Scientist: The target is a DUF4258 domain-containing protein from Entotheonella, possibly just one domain of it: MQWPDWWEWELEISPHVEKRMGDRDFTEIDLRTMLENADAYRTDVVEGRWLIETQHRRNRWHVIVEPDPVESLLVVITAYPVDR

The starting nanobody, numbered sequentially along its chain: QVQLVESGGGSVQAGGSLRLSCAASGSISRFLNMGWYRQAPGKQRELVAAIYGPDFTDYADFVKGRFTISRDNAKNTVYLQMNSLKPEDTAVYYCKAVEYYSSSSLDNYDYWGQGTQVTVSS

In silico complex, binder last:
């Protein structure tokens, strides 16, 4: 898989995702592992955001990211399991 | 194939309210991420609101708390409650959805509704 240039940018974890990590069974390490093991990406419903397809604990997960080219940051907007 | 049908548009006086609905139908194989966009004459289409999973919503800055996006998963329907409407909210409102792949389906990405007109008179 050939990833865009922004794939290598420094992650910024949104306040929403930070709260989710405190309230949920995934950690920042889990999130970074999900991104490292991602097997596809495509456009999101919001222009400028991308949907990253991955897995966590034998479930499919989506991670929504938004590249910020001004700051050279990859912002993690949200993450959620699919196939519930 | 997913089909999106918007409803609930119409004419209202400034300060009024409208509730838009977007019903998704057809062969829905997986989870849908959904959002509302709008386009006024001579302007670019712009995001209004998006909803991801059960508890994350995101709004354009111009909404300023006046609109609320919500979802009824049992009906595959997304709503946009629009309060304190202003003449500058006049536009065609479009529903957008993105479906991820099923194991047997190919290339189901973006779906757009036909649009519903919202007209706010002063």
């Amino acid at each position: 898989m050939q990833w865009p240039d922004w794939w290598e940018w420094e992650l910024e974890i949104s306040p929403h995702v930070e709260k989710r990590m405190g309230d949920r069974d995934f950690t920042e390490i889990d999130l970074r592992t999900m991104l490292e093991n991602a097997d596809a990406y495509r456009t999101d419903v919001v222009e400028g955001r991308w949907l990253i397809e991955t897995q966590h604990r034998r479930n499919r997960w989506h991670v929504i990211v938004e590249p910020d080219p001004v700051e050279s940051l990859l912002v993690v907007i949200t993450a959620y399991p699919v196939d519930r | 194939q997913v089909q999106l049908v918007e409803s609930g548009g119409g004419s209202v006086q400034a300060g009024g309210s409208l509730r838009l609905s977007c019903a998704a139908s057809g062969s829905i194989s997986r989870f849908l991420n959904m959002g509302w966009y709008r386009q006024a004459p001579g302007k670019q289409r712009e995001l209004v609101a998006a909803i991801y999973g059960p508890d994350f919503t995101d709004y354009a800055d111009f909404v300023k708390g006046r609109f609320t996006i919500s979802r009824d998963n049992a009906k595959n329907t997304v709503y946009l409650q629009m309060n304190s409407l202003k003449p500058e909210d006049t536009a065609v409102y479009y529903c957008k959805a993105v479906e991820y792949y099923s194991s047997s389906s190919l290339d189901n990405y973006d779906y757009w509704g036909q649009g519903t007109q919202v007209t706010v008179s002063s």

Colleague: All structures and changes in binding here are predictions, not measurements.

Scientist: The first round is R30W+Y52R+Y100H. What do the old residues touch?

Colleague: R30 in CDR1 has no lasting partner. Y52 in CDR2 hydrogen-bonds to the target's D44 and R49 and lies against D44, V45, I64, T78 and Y80, while Y100 in CDR3 meets target H62 and V82. Predicted affinity falls. W30 finds no partner either, and H100 hydrogen-bonds to target R42 and touches L51 and H62. R52 forms a salt bridge with D44 but approaches the positive R49 on a partly nonpolar surface. That may be costly, though the three replacements cannot be separated.

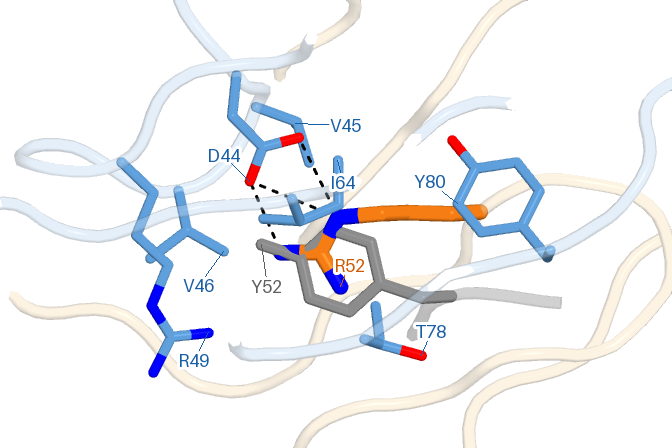
Y52R near target D44, R49 and I64, with the old side chain gray, the new one orange and target residues blue. Dashes in these pictures mark polar contacts in a single prediction; a bond that most other predictions lack is treated as absent in the text.

Scientist: Back on the starting design, what about K96E in CDR3?

Colleague: K96 rests against target V45 and hydrogen-bonds to its backbone. The variant is expected to be a weaker binder. E96 still touches V45, but that bond disappears, as does one from the binder's framework Y37 to the backbone of target E47. A negative charge probably suits this acidic loop poorly.

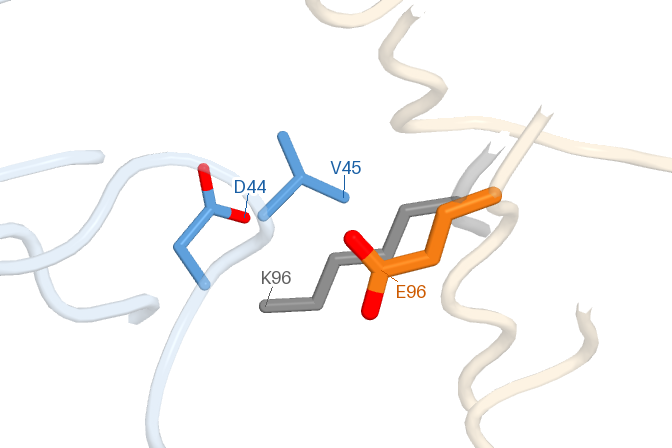
K96E beside target D44 and V45.

Scientist: And D110Y, also in CDR3?

Colleague: D110 only grazes target T43. Predicted affinity is essentially unchanged. Tyrosine is just as peripheral, so the ring seems to add little.

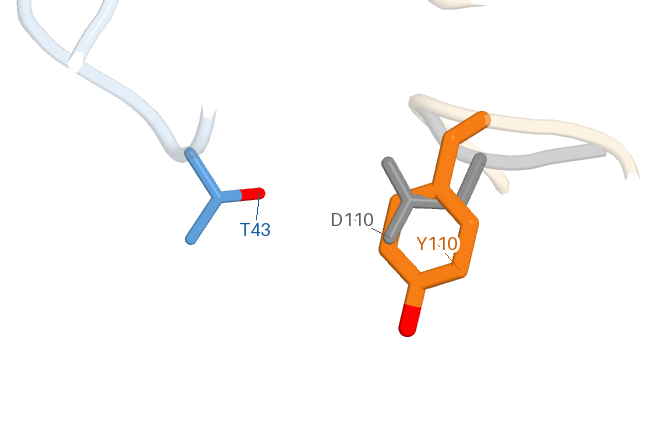
D110Y with target T43.

Scientist: What happens with F56S+V98Y?

Colleague: F56 in CDR2 covers the target's H16, I77 and T78, and V98 in CDR3 touches its V45. Predicted affinity drops sharply. S56 gives up that patch for a hydrogen bond to target R20. Y98 lies along target T43 to V45 and adds hydrogen bonds, while binder E99 loses its backbone bond to target R42. Losing the phenyl ring is a plausible cause, but the bulkier Y98 may contribute.

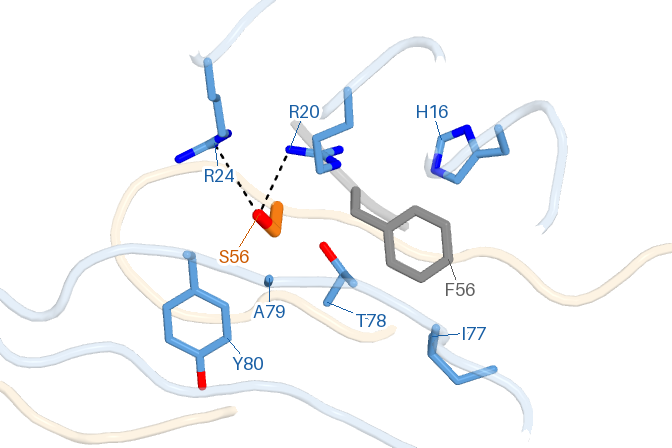
F56S among target H16, R20, I77 and T78.

Scientist: How about K96F+E99S+Y100L, all in CDR3?

Colleague: K96 holds target V45, the backbone of E99 bonds to target R42, and Y100 contacts target H62 and V82. Predicted binding stays about level. F96 keeps touching V45, L100 keeps only V82, and S99 has no regular partner. The nanobody settles a little differently, bringing its D110 and W112 against V45, which may offset the losses. So lysine is not indispensable at 96, at least in this combination.

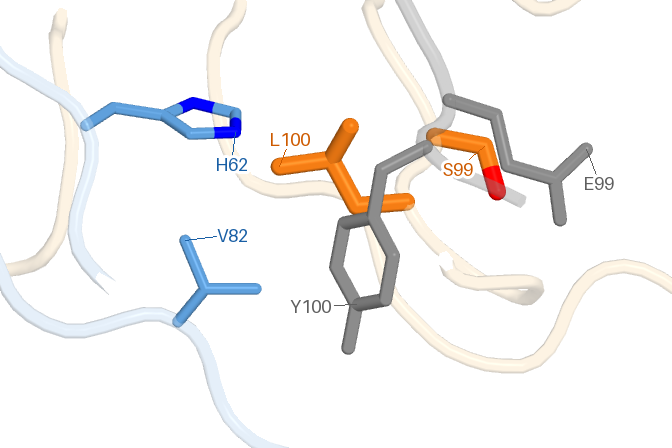
Y100L and E99S with target H62 and V82, the old binder laid onto the new pose.

Scientist: What does Y52D+E99D do?

Colleague: It replaces the ring lying between the target's D44 loop and its I64, T78 and Y80, along with the residue whose backbone bonds to target R42. This is expected to be a much weaker binder. The nanobody docks in another orientation, with D52 near target H16, T78 and R24, forming a salt bridge to the arginine, and D99 unengaged. I suspect a short, charged side chain fits badly between the acidic D44 and nonpolar I64, though neither replacement is tested alone.

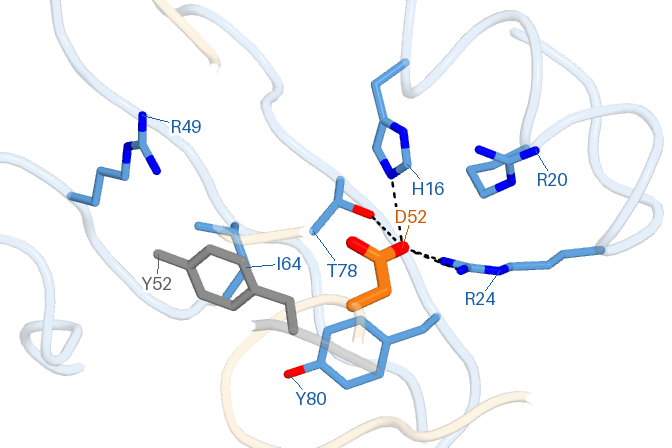
Y52D with target H16, R24, R49, I64 and T78.

Scientist: What about G35I in CDR1?

Colleague: G35 just brushes target V45. Predicted affinity goes down. Isoleucine does contact V45, but binder K96 and Y37 lose their bonds to that loop's backbone, and binder Y52 loses touch with V45. The added bulk probably keeps the loop from seating closely.

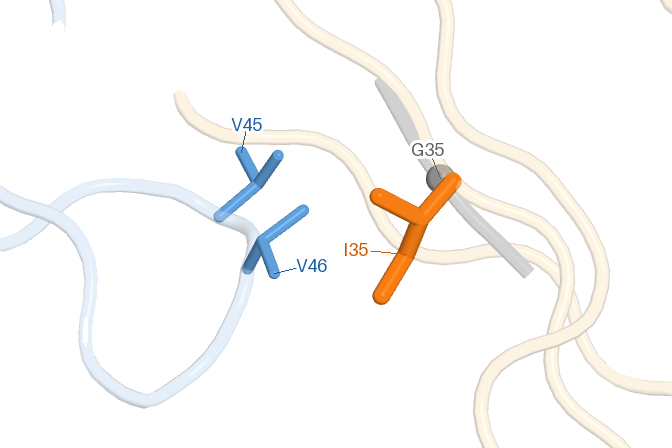
G35I next to target V45 and V46.

Scientist: And A97P in CDR3?

Colleague: A97 has only marginal contact with target V45. The result is expected to be a weaker binder. Proline is equally marginal, but the nanobody moves: its Y37 loses the bond to target E47, and its Y52 leaves target V45 and Y80. Proline restricts the backbone and cannot donate a backbone hydrogen bond, so it may distort the base of CDR3.

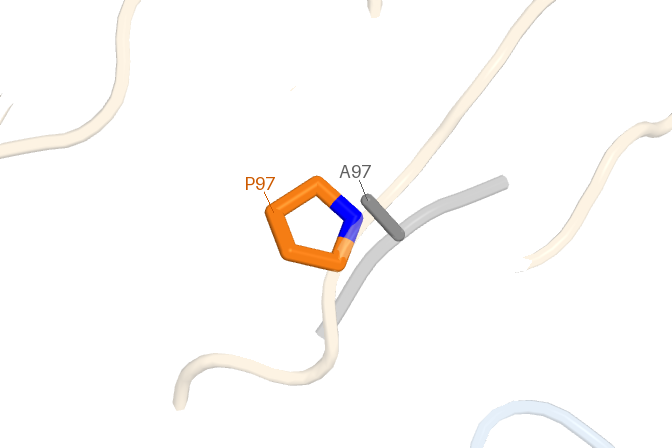
A97P, with no target residue close enough to be drawn.

Scientist: What does E99W do by itself?

Colleague: E99 bonds to target R42 through its backbone. Predicted affinity hardly moves. W99 only skims R42, while binder L32 gains contact with target V82 and binder N33 bonds to target D44. The glutamate side chain appears dispensable.

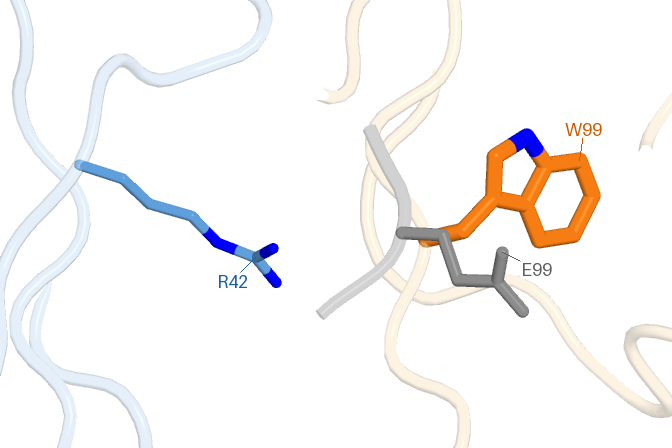
E99W beside target R42.

Scientist: Next is F31I+D58R+D110Y.

Colleague: F31 in CDR1 and D110 lightly touch target V82 and T43, respectively, and D58 in CDR2 forms a salt bridge with target R49. Predicted affinity falls steeply, and no reliable binding arrangement emerges, so there are no new contacts to read. D110Y alone is neutral. Turning the salt bridge into a pairing of positive charges is the likeliest cause, although F31I is not excluded.

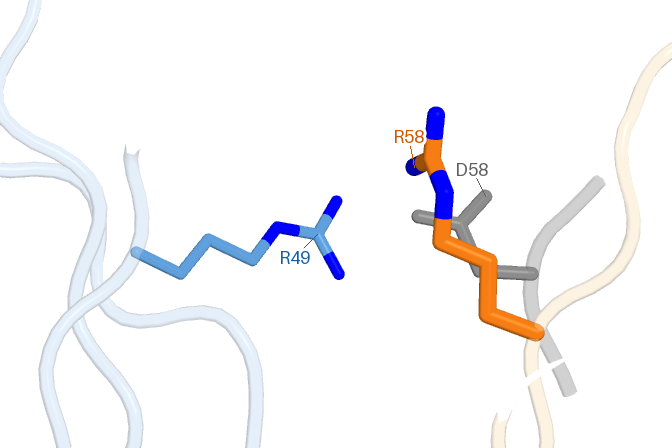
D58R with target R49.

Scientist: What about Y52L alone?

Colleague: Again, Y52 hydrogen-bonds to target D44 and R49 and touches V45, I64, T78 and Y80. The leucine version is expected to be a stronger binder and becomes the incumbent. L52 makes no hydrogen bonds to the target and contacts just I64 and T78. Meanwhile binder P54 reaches target Y80, and binder Y100 trades target V82 for L51. A smaller, uncharged side chain may let the neighbors settle better, which also fits the poor showing of the variants with arginine or aspartate here.

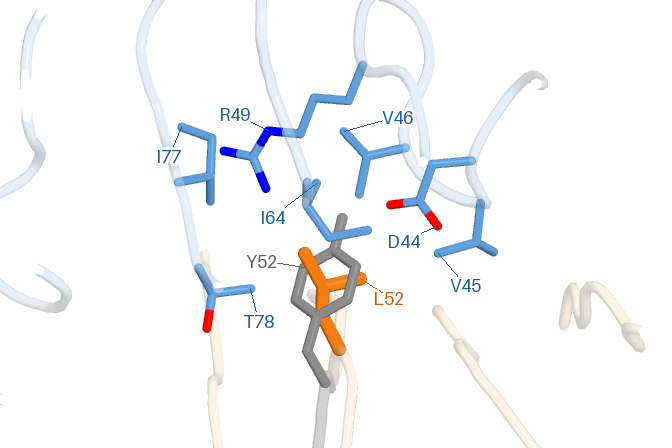
Y52L among target D44, R49, I64 and T78.

Scientist: With L52 in place, how does N33W+L106W fare?

Colleague: N33 in CDR1 hydrogen-bonds to target D44 and Y80 and touches V45, while the backbone of L106 in CDR3 bonds to target R42. Predicted affinity plunges, and the complex cannot be modelled with confidence. Tryptophan may be too large for the space at 33, but either replacement could be responsible.

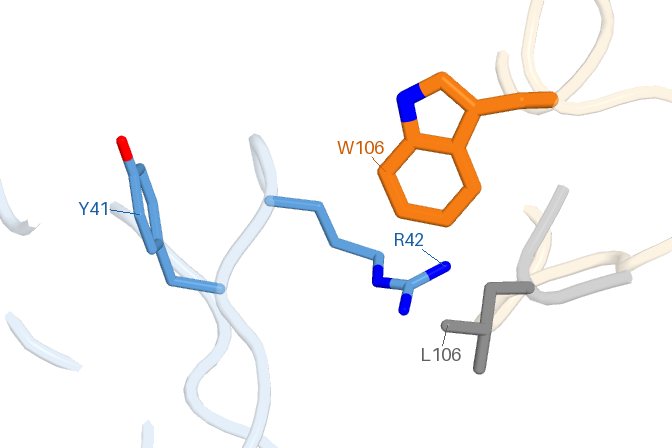
L106W near target Y41 and R42, the variant laid onto the earlier design's pose.

Scientist: And G53F in CDR2?

Colleague: G53 makes faint contact with target Y80. Predicted affinity is about the same, so the incumbent stays. F53 lies against Y80, but binder P54 loses that contact, F56 loses target T78, and Y100 loses target R42. The ring seems to exchange contacts without a net gain.

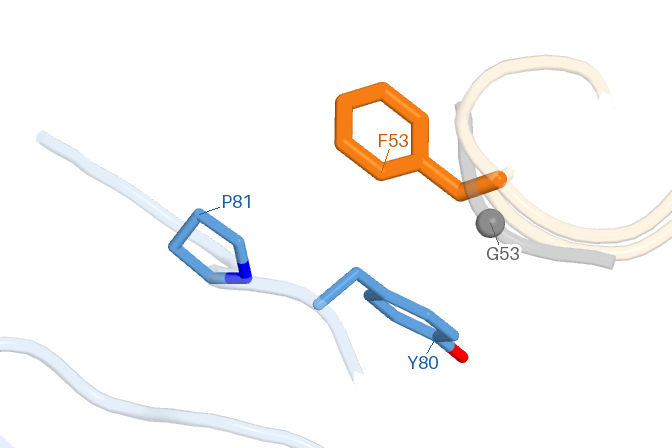
G53F beside target Y80 and P81.

Scientist: What about D58R+N108E?

Colleague: D58 pairs with target R49, and N108 in CDR3 rests against target R42. The variant is expected to be a far weaker binder. R58 now faces the positive R49, E108 forms no lasting contact, and binder Y100 slips off target R42 and L51. Both rounds containing D58R bring large predicted losses, which points to charge repulsion, though neither isolates it.

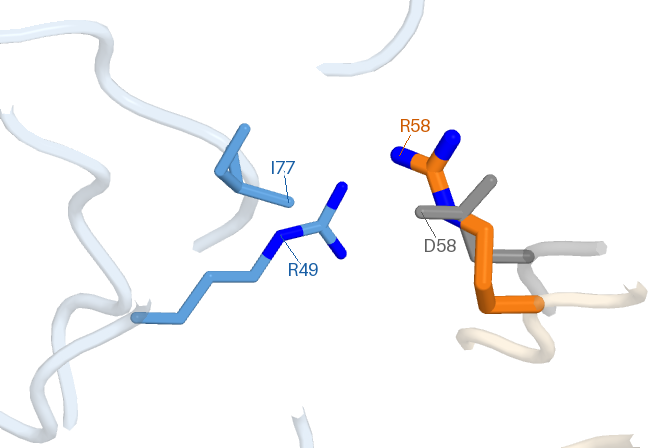
D58R near target R49 and I77.

Scientist: What comes of R30Q+Y100F?

Colleague: In the incumbent, R30 grazes the target's terminal D83 and R84. Y100 contacts target R42, L51 and H62 and hydrogen-bonds to the backbone of T43. Predicted affinity rises, and both replacements are carried forward. Q30 has no persistent partner. F100 loses the hydrogen bond but adds target A40, Y41 and E53 to its contacts, and binder V98 gains target R42 and D44. Without the hydroxyl, the ring may nestle better than tyrosine, and it covers more than histidine or leucine does in earlier rounds. Q30 could still share the credit.

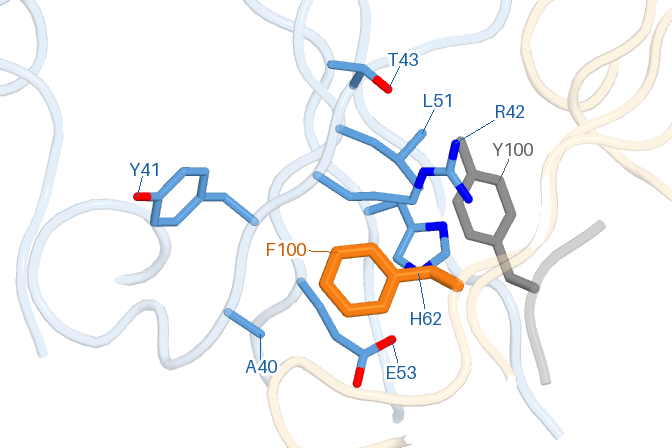
Y100F among target A40, Y41, R42, L51, E53 and H62.

Scientist: On that incumbent, what does L32N+N33D+N108L do?

Colleague: L32 in CDR1 touches target Y80 and V82. N33 bonds to target D44 and Y80 and touches V45, and N108 now only brushes target R42. This is expected to be a stronger binder, and it takes over as the incumbent. N32 retains Y80 alone. D33 keeps the Y80 bond and V45 contact, but sits near the likewise negative D44. L108 lies against R42, perhaps benefiting from the nonpolar stretch of that side chain. Some contacts elsewhere vanish, including binder Y37's bond to target E47, so the contacts do not fully explain the gain, and no single replacement can claim it.

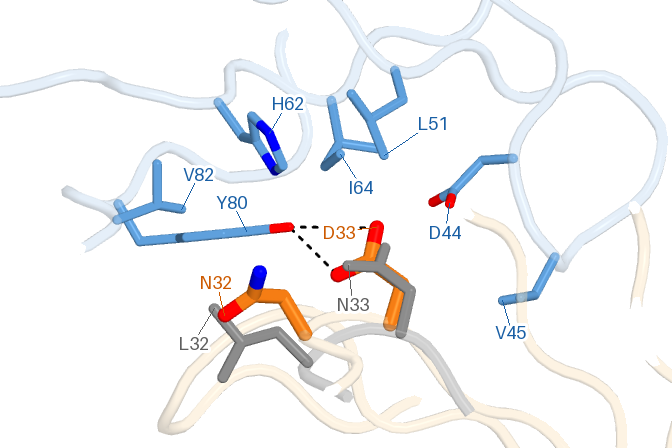
N33D and L32N near target D44, V45, Y80 and V82.

Scientist: Which design is best overall?

Colleague: That one, carrying R30Q+L32N+N33D+Y52L+Y100F+N108L. It is expected to be a much stronger binder than the start, and its interface is modelled with confidence.

Final sequence: QVQLVESGGGSVQAGGSLRLSCAASGSISQFNDMGWYRQAPGKQRELVAAILGPDFTDYADFVKGRFTISRDNAKNTVYLQMNSLKPEDTAVYYCKAVEFYSSSSLDLYDYWGQGTQVTVSS

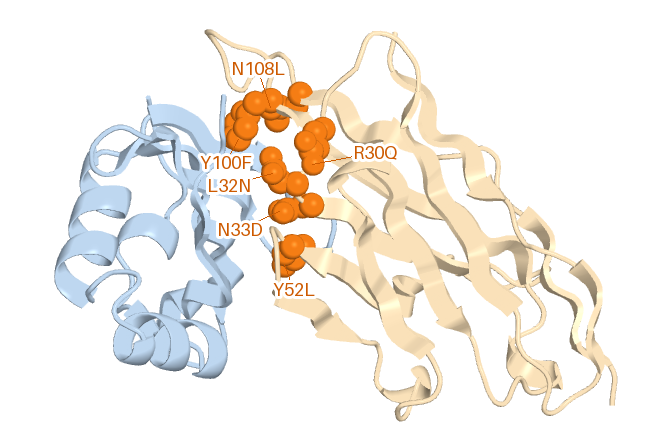
The whole final complex, with the target pale blue, the binder pale orange and the side chains that differ from the start as orange spheres.

Scientist: So what does this target want from a binder?

Colleague: The predictions favor close contact with the target's R42 to V46 stretch. Binder Y37 bonds to the backbone of V45, binder L47 touches V46, and binder D33, K96 and V98 surround V45. Target R42 receives binder L108, backbone bonds from binder E99 and Y109, and a salt bridge from binder D110, although that position looks peripheral in the starting design.

Around that core, they favor phenylalanine at binder 100 against target A40, Y41 and L51, an aromatic at 56 over target H16, I77 and T78, and an acid at 58 opposite target R49. Position 33 appears to suit a small polar residue that bonds to target Y80. Leucine at 52 has the clearest single-replacement support, even though it is not among the final design's main contacts.

They argue against isoleucine at 35, glutamate at 96 and proline at 97 and, less directly, against a charge at 52, arginine at 58, and paired tryptophans at 33 and 106. Extra aromatic rings at 53, 99 or 110 bring no predicted gain.